Designing a minibinder against flagellar protein FliT

The target was flagellar protein FliT from Oxalobacteraceae: MTSQELMTIYENVASLTDQMVGAAQSNNWTLLAKLEEKCSLQVQAIKDNDVPVVLANEQREKKVCVINKILADDRKIRDITEPRMAQLSELMKSSSSQRKLFRAYQLDHRRA

The starting minibinder was: MTEEDKAEAKQLIKVYFTLGQLRLLLAKNFPSILEEAIEYRKEVIEEAEEFLPFFPDEEIEEMLKEMKEDLAEFEKQ

Computed backbone of the complex, before any changes:
Amino acid sequence: MTSQELMTIYENVASLTDQMVGAAQSNNWTLLAKLEEKCSLQVQAIKDNDVPVVLANEQREKKVCVINKILADDRKIRDITEPRMAQLSELMKSSSSQRKLFRAYQLDHRRA
Amino acid sequence: MTEEDKAEAKQLIKVYFTLGQLRLLLAKNFPSILEEAIEYRKEVIEEAEEFLPFFPDEEIEEMLKEMKEDLAEFEKQ
């Protein structure tokens, strides 16, 4: 894989994570799922091409910039969705008629 | 808890799995983020383990196995 092809994959991921922030902000879980699926394919492409590639200084600076964008988006996605994840956990606990089983199974620590 | 709620929880776990995998891959280029990438992975493992007993799912089980294998590899370094 060329350094330009690898850089294109990073740029694709940054575009996807940017759109994922928007989907999360809009509570559009169907769109978020579609974007995640596309993102996972790009992430797999990065993983499959984990071979040292010599980059020019200009390409390296661009890579850092794109990667910082990805990391910021990733953090935003986590921050936006975390309250909903907590809410789902509470719904699990309150909707279960087997609350006794849940407490007996693990009060402080999970057995599994 | 509705089937929609279960699907949403699974979707969020999948998002976190993919983004956590991405952070670990990026850490190969930026070692300074490795500790944060490891902590992110640990958080997702805890969330998946919390939901899995109530919502058995083969895909989540495979993701959990992969995340634990990744952690074992990186924590030795």

Every gain, loss and neutral effect described here, like every structure, was computed rather than measured.

The first mutant carried the binder changes E8D, A9G and E47T, and was predicted to be neutral. The shorter D8 kept the salt bridge to target R84 but no longer reached W29 or L88, while position 9 only grazed the target either way. T47 stayed against target M85 and lost the salt bridge to R78. The starting design remained the parent.

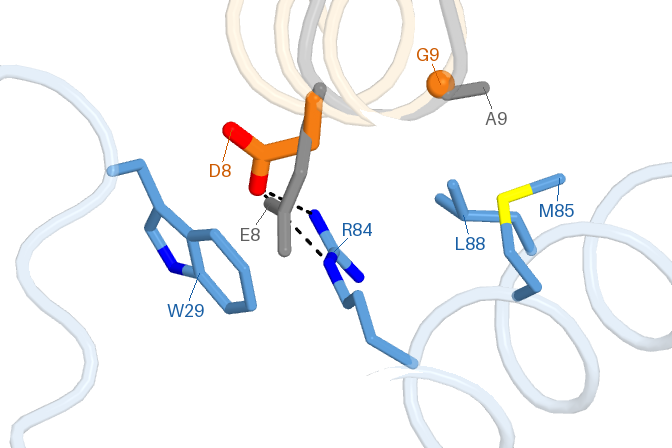
E8D and A9G beside target W29, R84, M85 and L88, with old side chains gray, new ones orange and target residues blue. The close-ups each come from a single predicted structure, whose polar contacts are dashed; the text counts only contacts that most of the models share.

M1I, Y16A and F54H together scored below the parent. Binder Y16 had rested against target R78 and M85 and hydrogen-bonded to T81, and alanine kept none of this. I1 and H54 both still touched target M92, so the missing tyrosine seemed the likeliest cause.

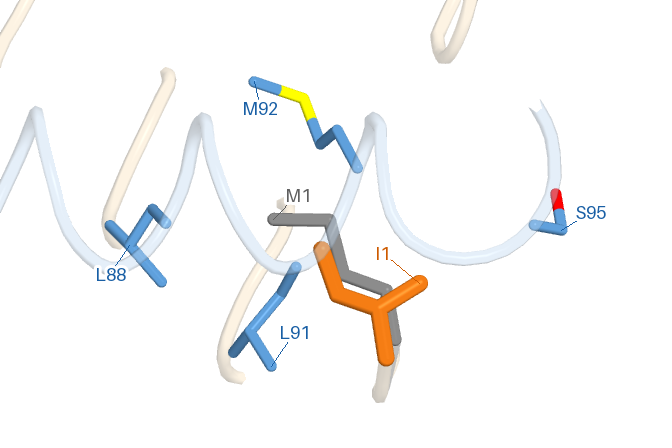
M1I beside target L88, L91, M92 and S95.

Q11M, I13L and F51Y came out level with the parent. M11 extended its contact from target A33 to W29 and L32, and L13 stayed on M85. Y51 largely withdrew from target M85, L88, S89 and M92, so a gain and a loss may have cancelled.

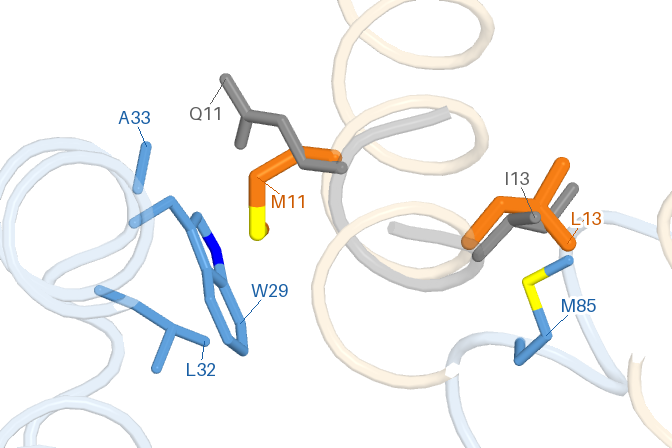
Q11M and I13L near target W29, L32, A33 and M85.

T18V, K28S and E49Q were expected to make little difference. Valine, lacking a hydroxyl, gave up the hydrogen bond to target E36 but lay against C39, S40 and V43. S28 lost the salt bridge to target D50, and position 49 made no lasting contact before or after.

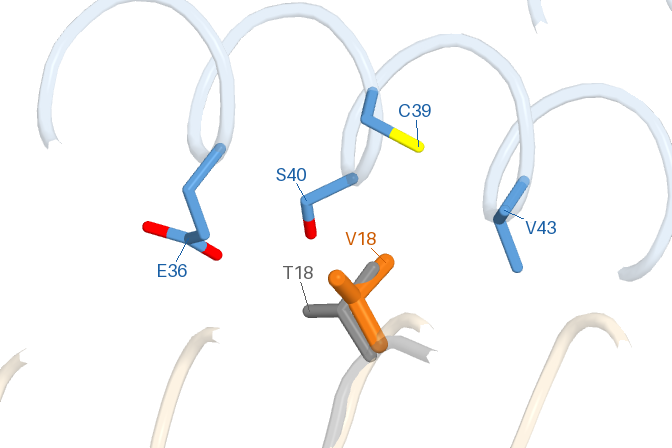
T18V with target E36, C39, S40 and V43.

D5K with L19D was predicted to be deleterious. Both changes put like charges together along the binder's first helix. K5 faced target R84, formerly a salt-bridge partner, while D19 brought an acid up to target D74 and lost leucine's contact with I77. Either repulsion could have been responsible.

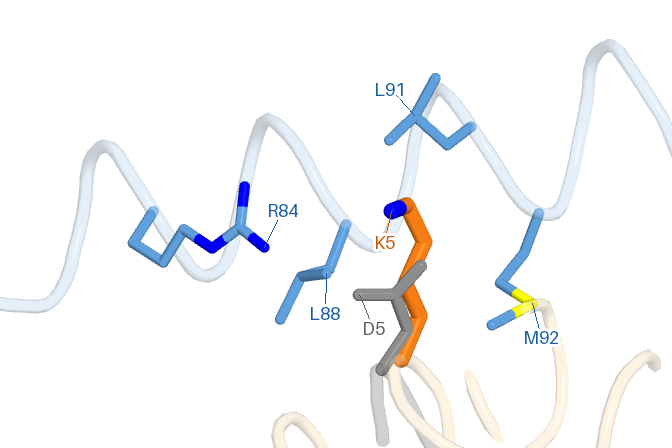
D5K near target R84, L88, L91 and M92.

E8Q and E49F scored about the same as the parent. Q8 stayed against target W29 and held R84 by a hydrogen bond instead of a salt bridge. F49 found target Y105, Q106 and H109, but this extra surface brought the pair no net advantage.

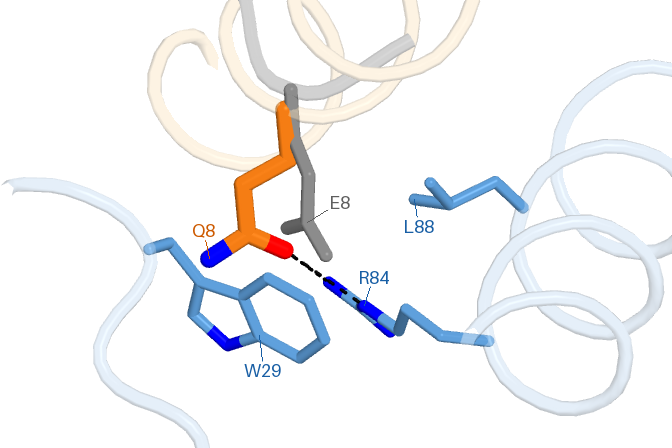
E8Q beside target W29, R84 and L88.

The mutant with Y40W and E66Q was predicted to be neutral. In the binder's second helix, W40 still covered target D74 and R78, without tyrosine's hydrogen bond to D74. In the third, Q66 lost the salt bridge to target K47. Neither polar link appeared essential.

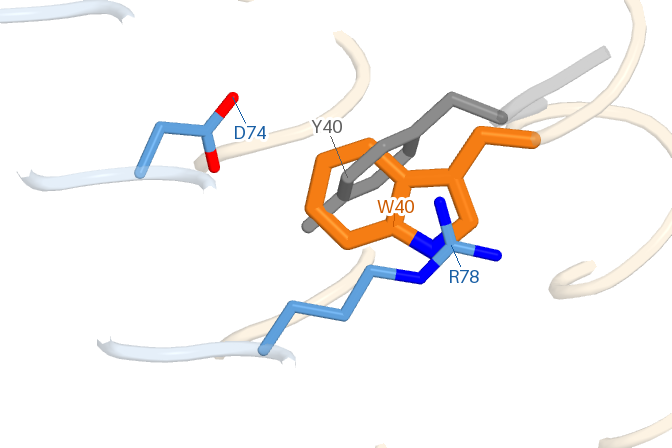
Y40W with target D74 and R78.

M1I and Y16A, this time without F54H, came out behind in the prediction. Alanine again lost the contacts with target R78, T81 and M85, while I1 kept M92 but left L88. The setback therefore did not require F54H, though the remaining changes were not separated.

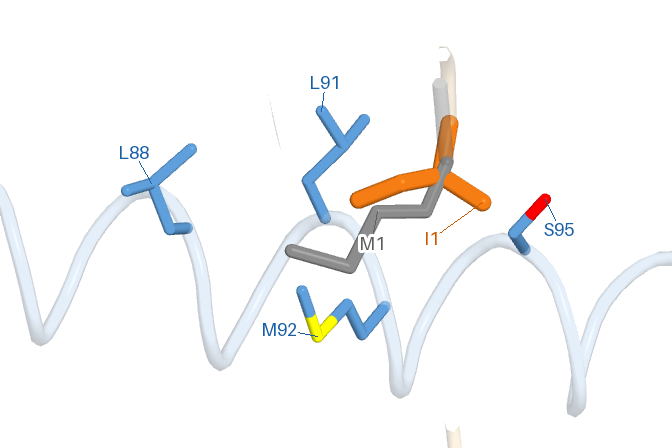
M1I near target L88, L91, M92 and S95.

Q11T with Y40K was predicted to bind better, and became the new parent. T11 touched target L32 as well as A33, and one helical turn away, binder K14 gained a salt bridge to target E36. K40 made no steady contact where tyrosine had met target D74 and R78. A closer fit of the first helix may have helped, but neither change could be credited alone.

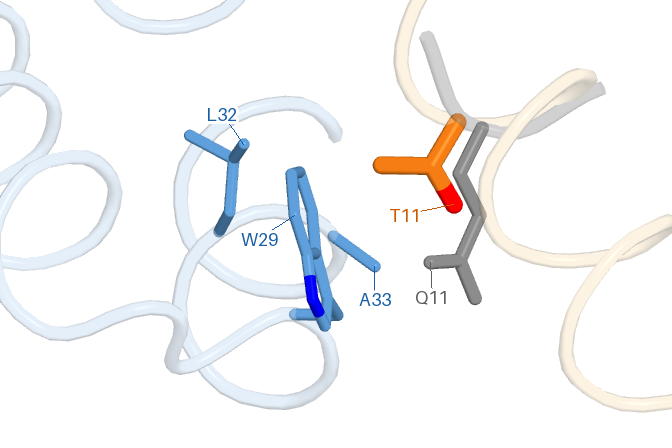
Q11T beside target W29, L32 and A33.

On this parent, D5L and V44T were expected neither to help nor to hurt. L5 traded the salt bridge with target R84 for hydrophobic contact with L91 and M92, keeping L88. T44 hydrogen-bonded to target R78, which valine had only brushed. Position 5 apparently did not need an acid.

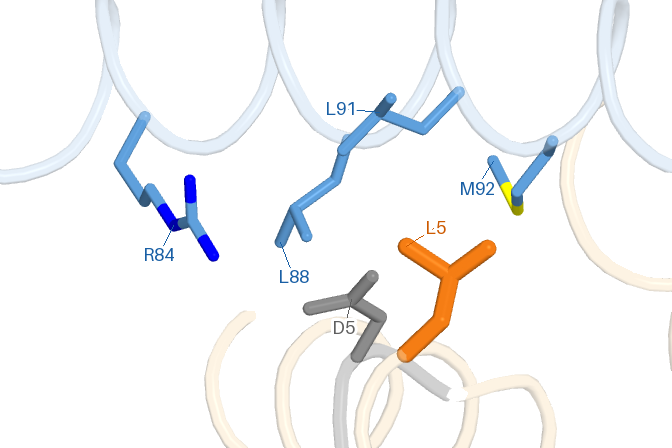
D5L with target R84, L88, L91 and M92.

E8Y, N29L and E50R were predicted to bind worse. Y8 lay against target W29, R84 and L88 but could not form the salt bridge. L29 touched target L55 in place of asparagine's hydrogen bond to the V53 backbone, and R50 lost a hydrogen bond to target S89 and a salt bridge to K93. These polar losses plausibly outweighed the added packing.

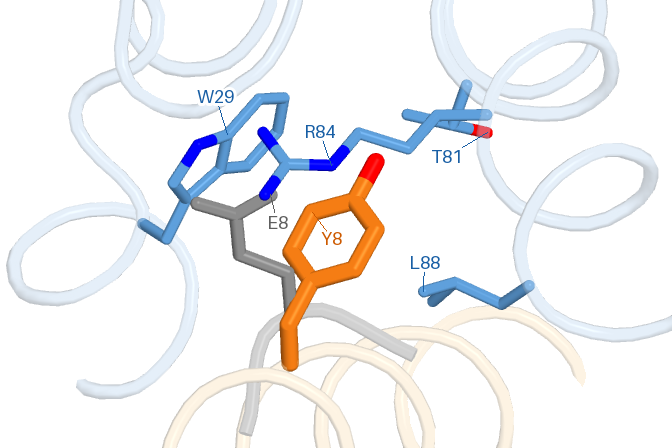
E8Y near target W29, T81, R84 and L88.

E8K, L25M and F54E scored level with the parent. K8 stayed on target W29 despite the like charge of R84, and M25 kept leucine's contacts with target I46 and K47. E54 left target S96 for M92 and a salt bridge with R99, perhaps offsetting the one lost at position 8.

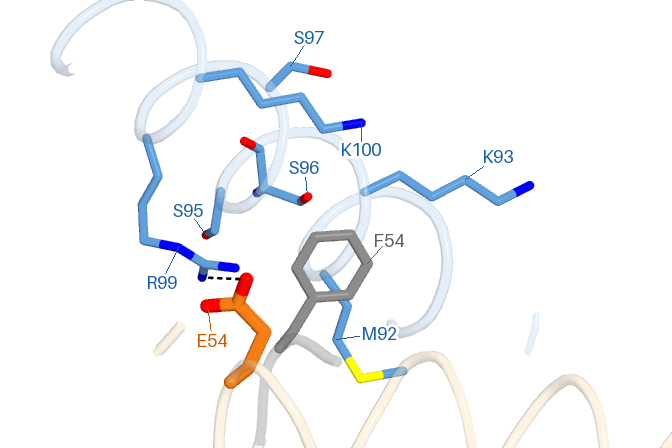
F54E with target M92, K93, S95, S96, S97, R99 and K100.

Y16E, F54W and E66D scored far below the parent. E16 lost tyrosine's hold on target R78 and T81 and put a negative charge near E82. W54 added contact with target M92, and D66 no longer reached K47. Since that salt bridge had been lost before in a neutral mutant, position 16 was the leading suspect.

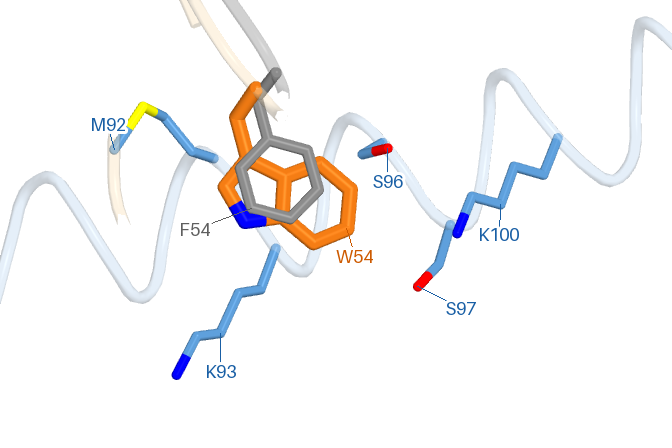
F54W beside target M92, K93, S96, S97 and K100.

F30Q and V44I were expected to hurt. F30, in the loop after the binder's first helix, had nestled against target L55 and I67, whereas polar glutamine hardly reached I67. Position 44 only skimmed target R78 either way, which pointed to the lost aromatic contact.

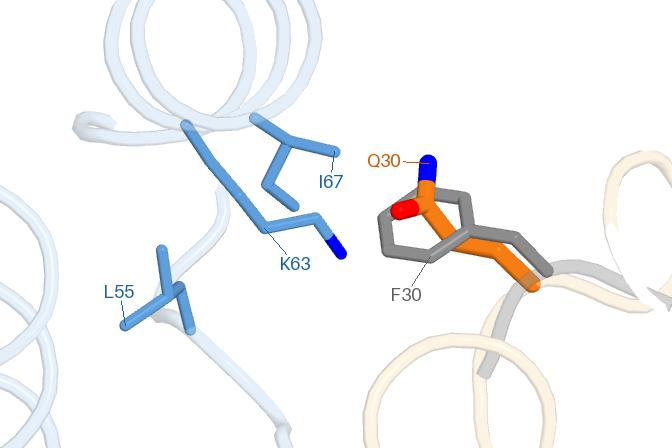
F30Q near target L55, K63 and I67.

L22I, N29E and E47N came out ahead in the prediction, and were carried forward as the parent. I22 touched target V13 as well as V43, and E29 exchanged contacts with target P52 and V53 for a salt bridge to K63. N47 stayed on target M85 without the bridge to R78. The new packing, the new charge pair or both may have supplied the gain.

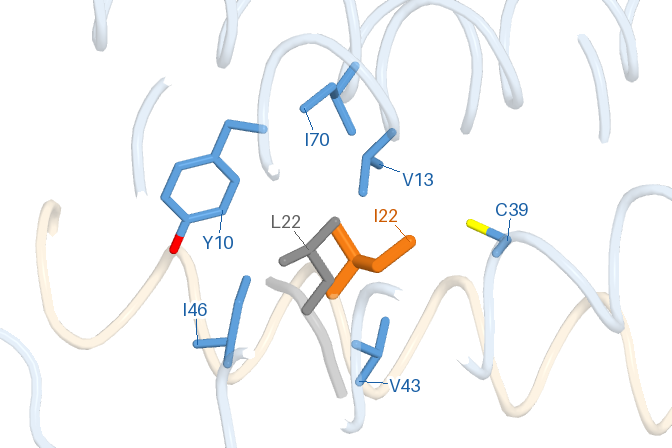
L22I among target Y10, V13, C39, V43, I46 and I70.

R23T with E29D was predicted to be deleterious. T23 touched target L71 and escaped the like charges of R75 and R78, but lost arginine's salt bridge to D74. Because D29 still paired with target K63, removing the arginine was the more probable cost.

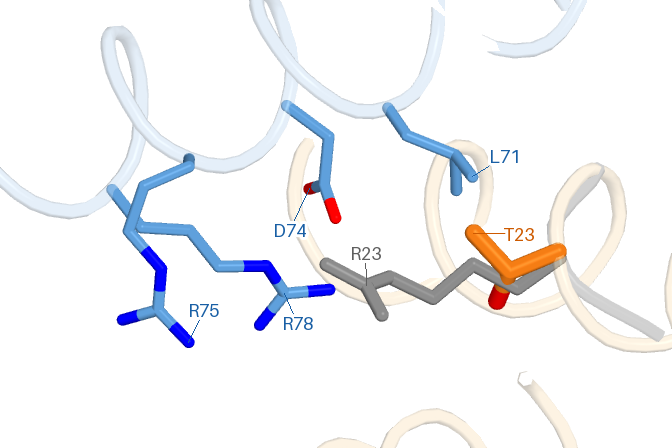
R23T with target L71, D74, R75 and R78.

The best design thus carried Q11T, L22I, N29E, Y40K and E47N, and was predicted to bind better than the start, with a confidently modelled interface: MTEEDKAEAKTLIKVYFTLGQIRLLLAKEFPSILEEAIEKRKEVIENAEEFLPFFPDEEIEEMLKEMKEDLAEFEKQ

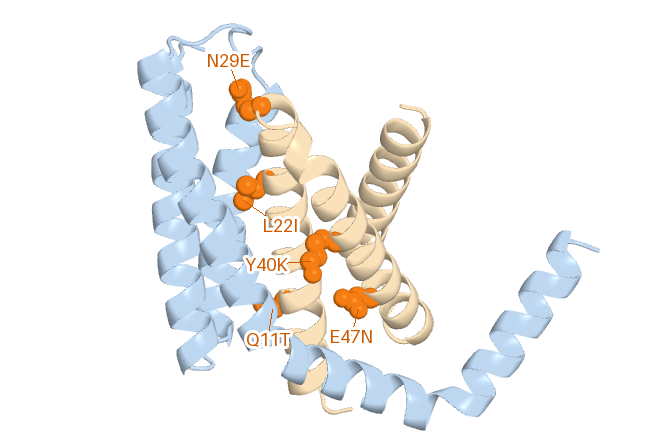
The final complex, with the target pale blue, the binder pale orange and side chains that differ from the start as orange spheres.

Overall, the predictions favored a binder whose first helix laid hydrophobic side chains along FliT, with L12, V15, L19, I22, L25 and L26 covering a surface that included target V13, M20, W29, V43, I46, I67 and I77. They also favored tyrosine at binder position 16 against target R78, T81 and M85, arginine at 23 paired with target D74, and an aromatic ring at 30 against target I67. The gains came with threonine at 11 near target L32, isoleucine at 22 near target V13 and glutamate at 29 facing target K63, accompanied by K40 and N47. All of these preferences were inferred from changes made in groups.

Binder positions 5, 8, 54 and 66 accepted some quite different side chains, and several salt bridges seemed dispensable. The predictions disfavored mutants that shrank position 16 or made it acidic, put an acid at 19 opposite target D74 together with a lysine at 5 opposite R84, removed the positive charge at 23, or made position 30 polar, as well as one that gave up the polar links at 8, 29 and 50 all at once.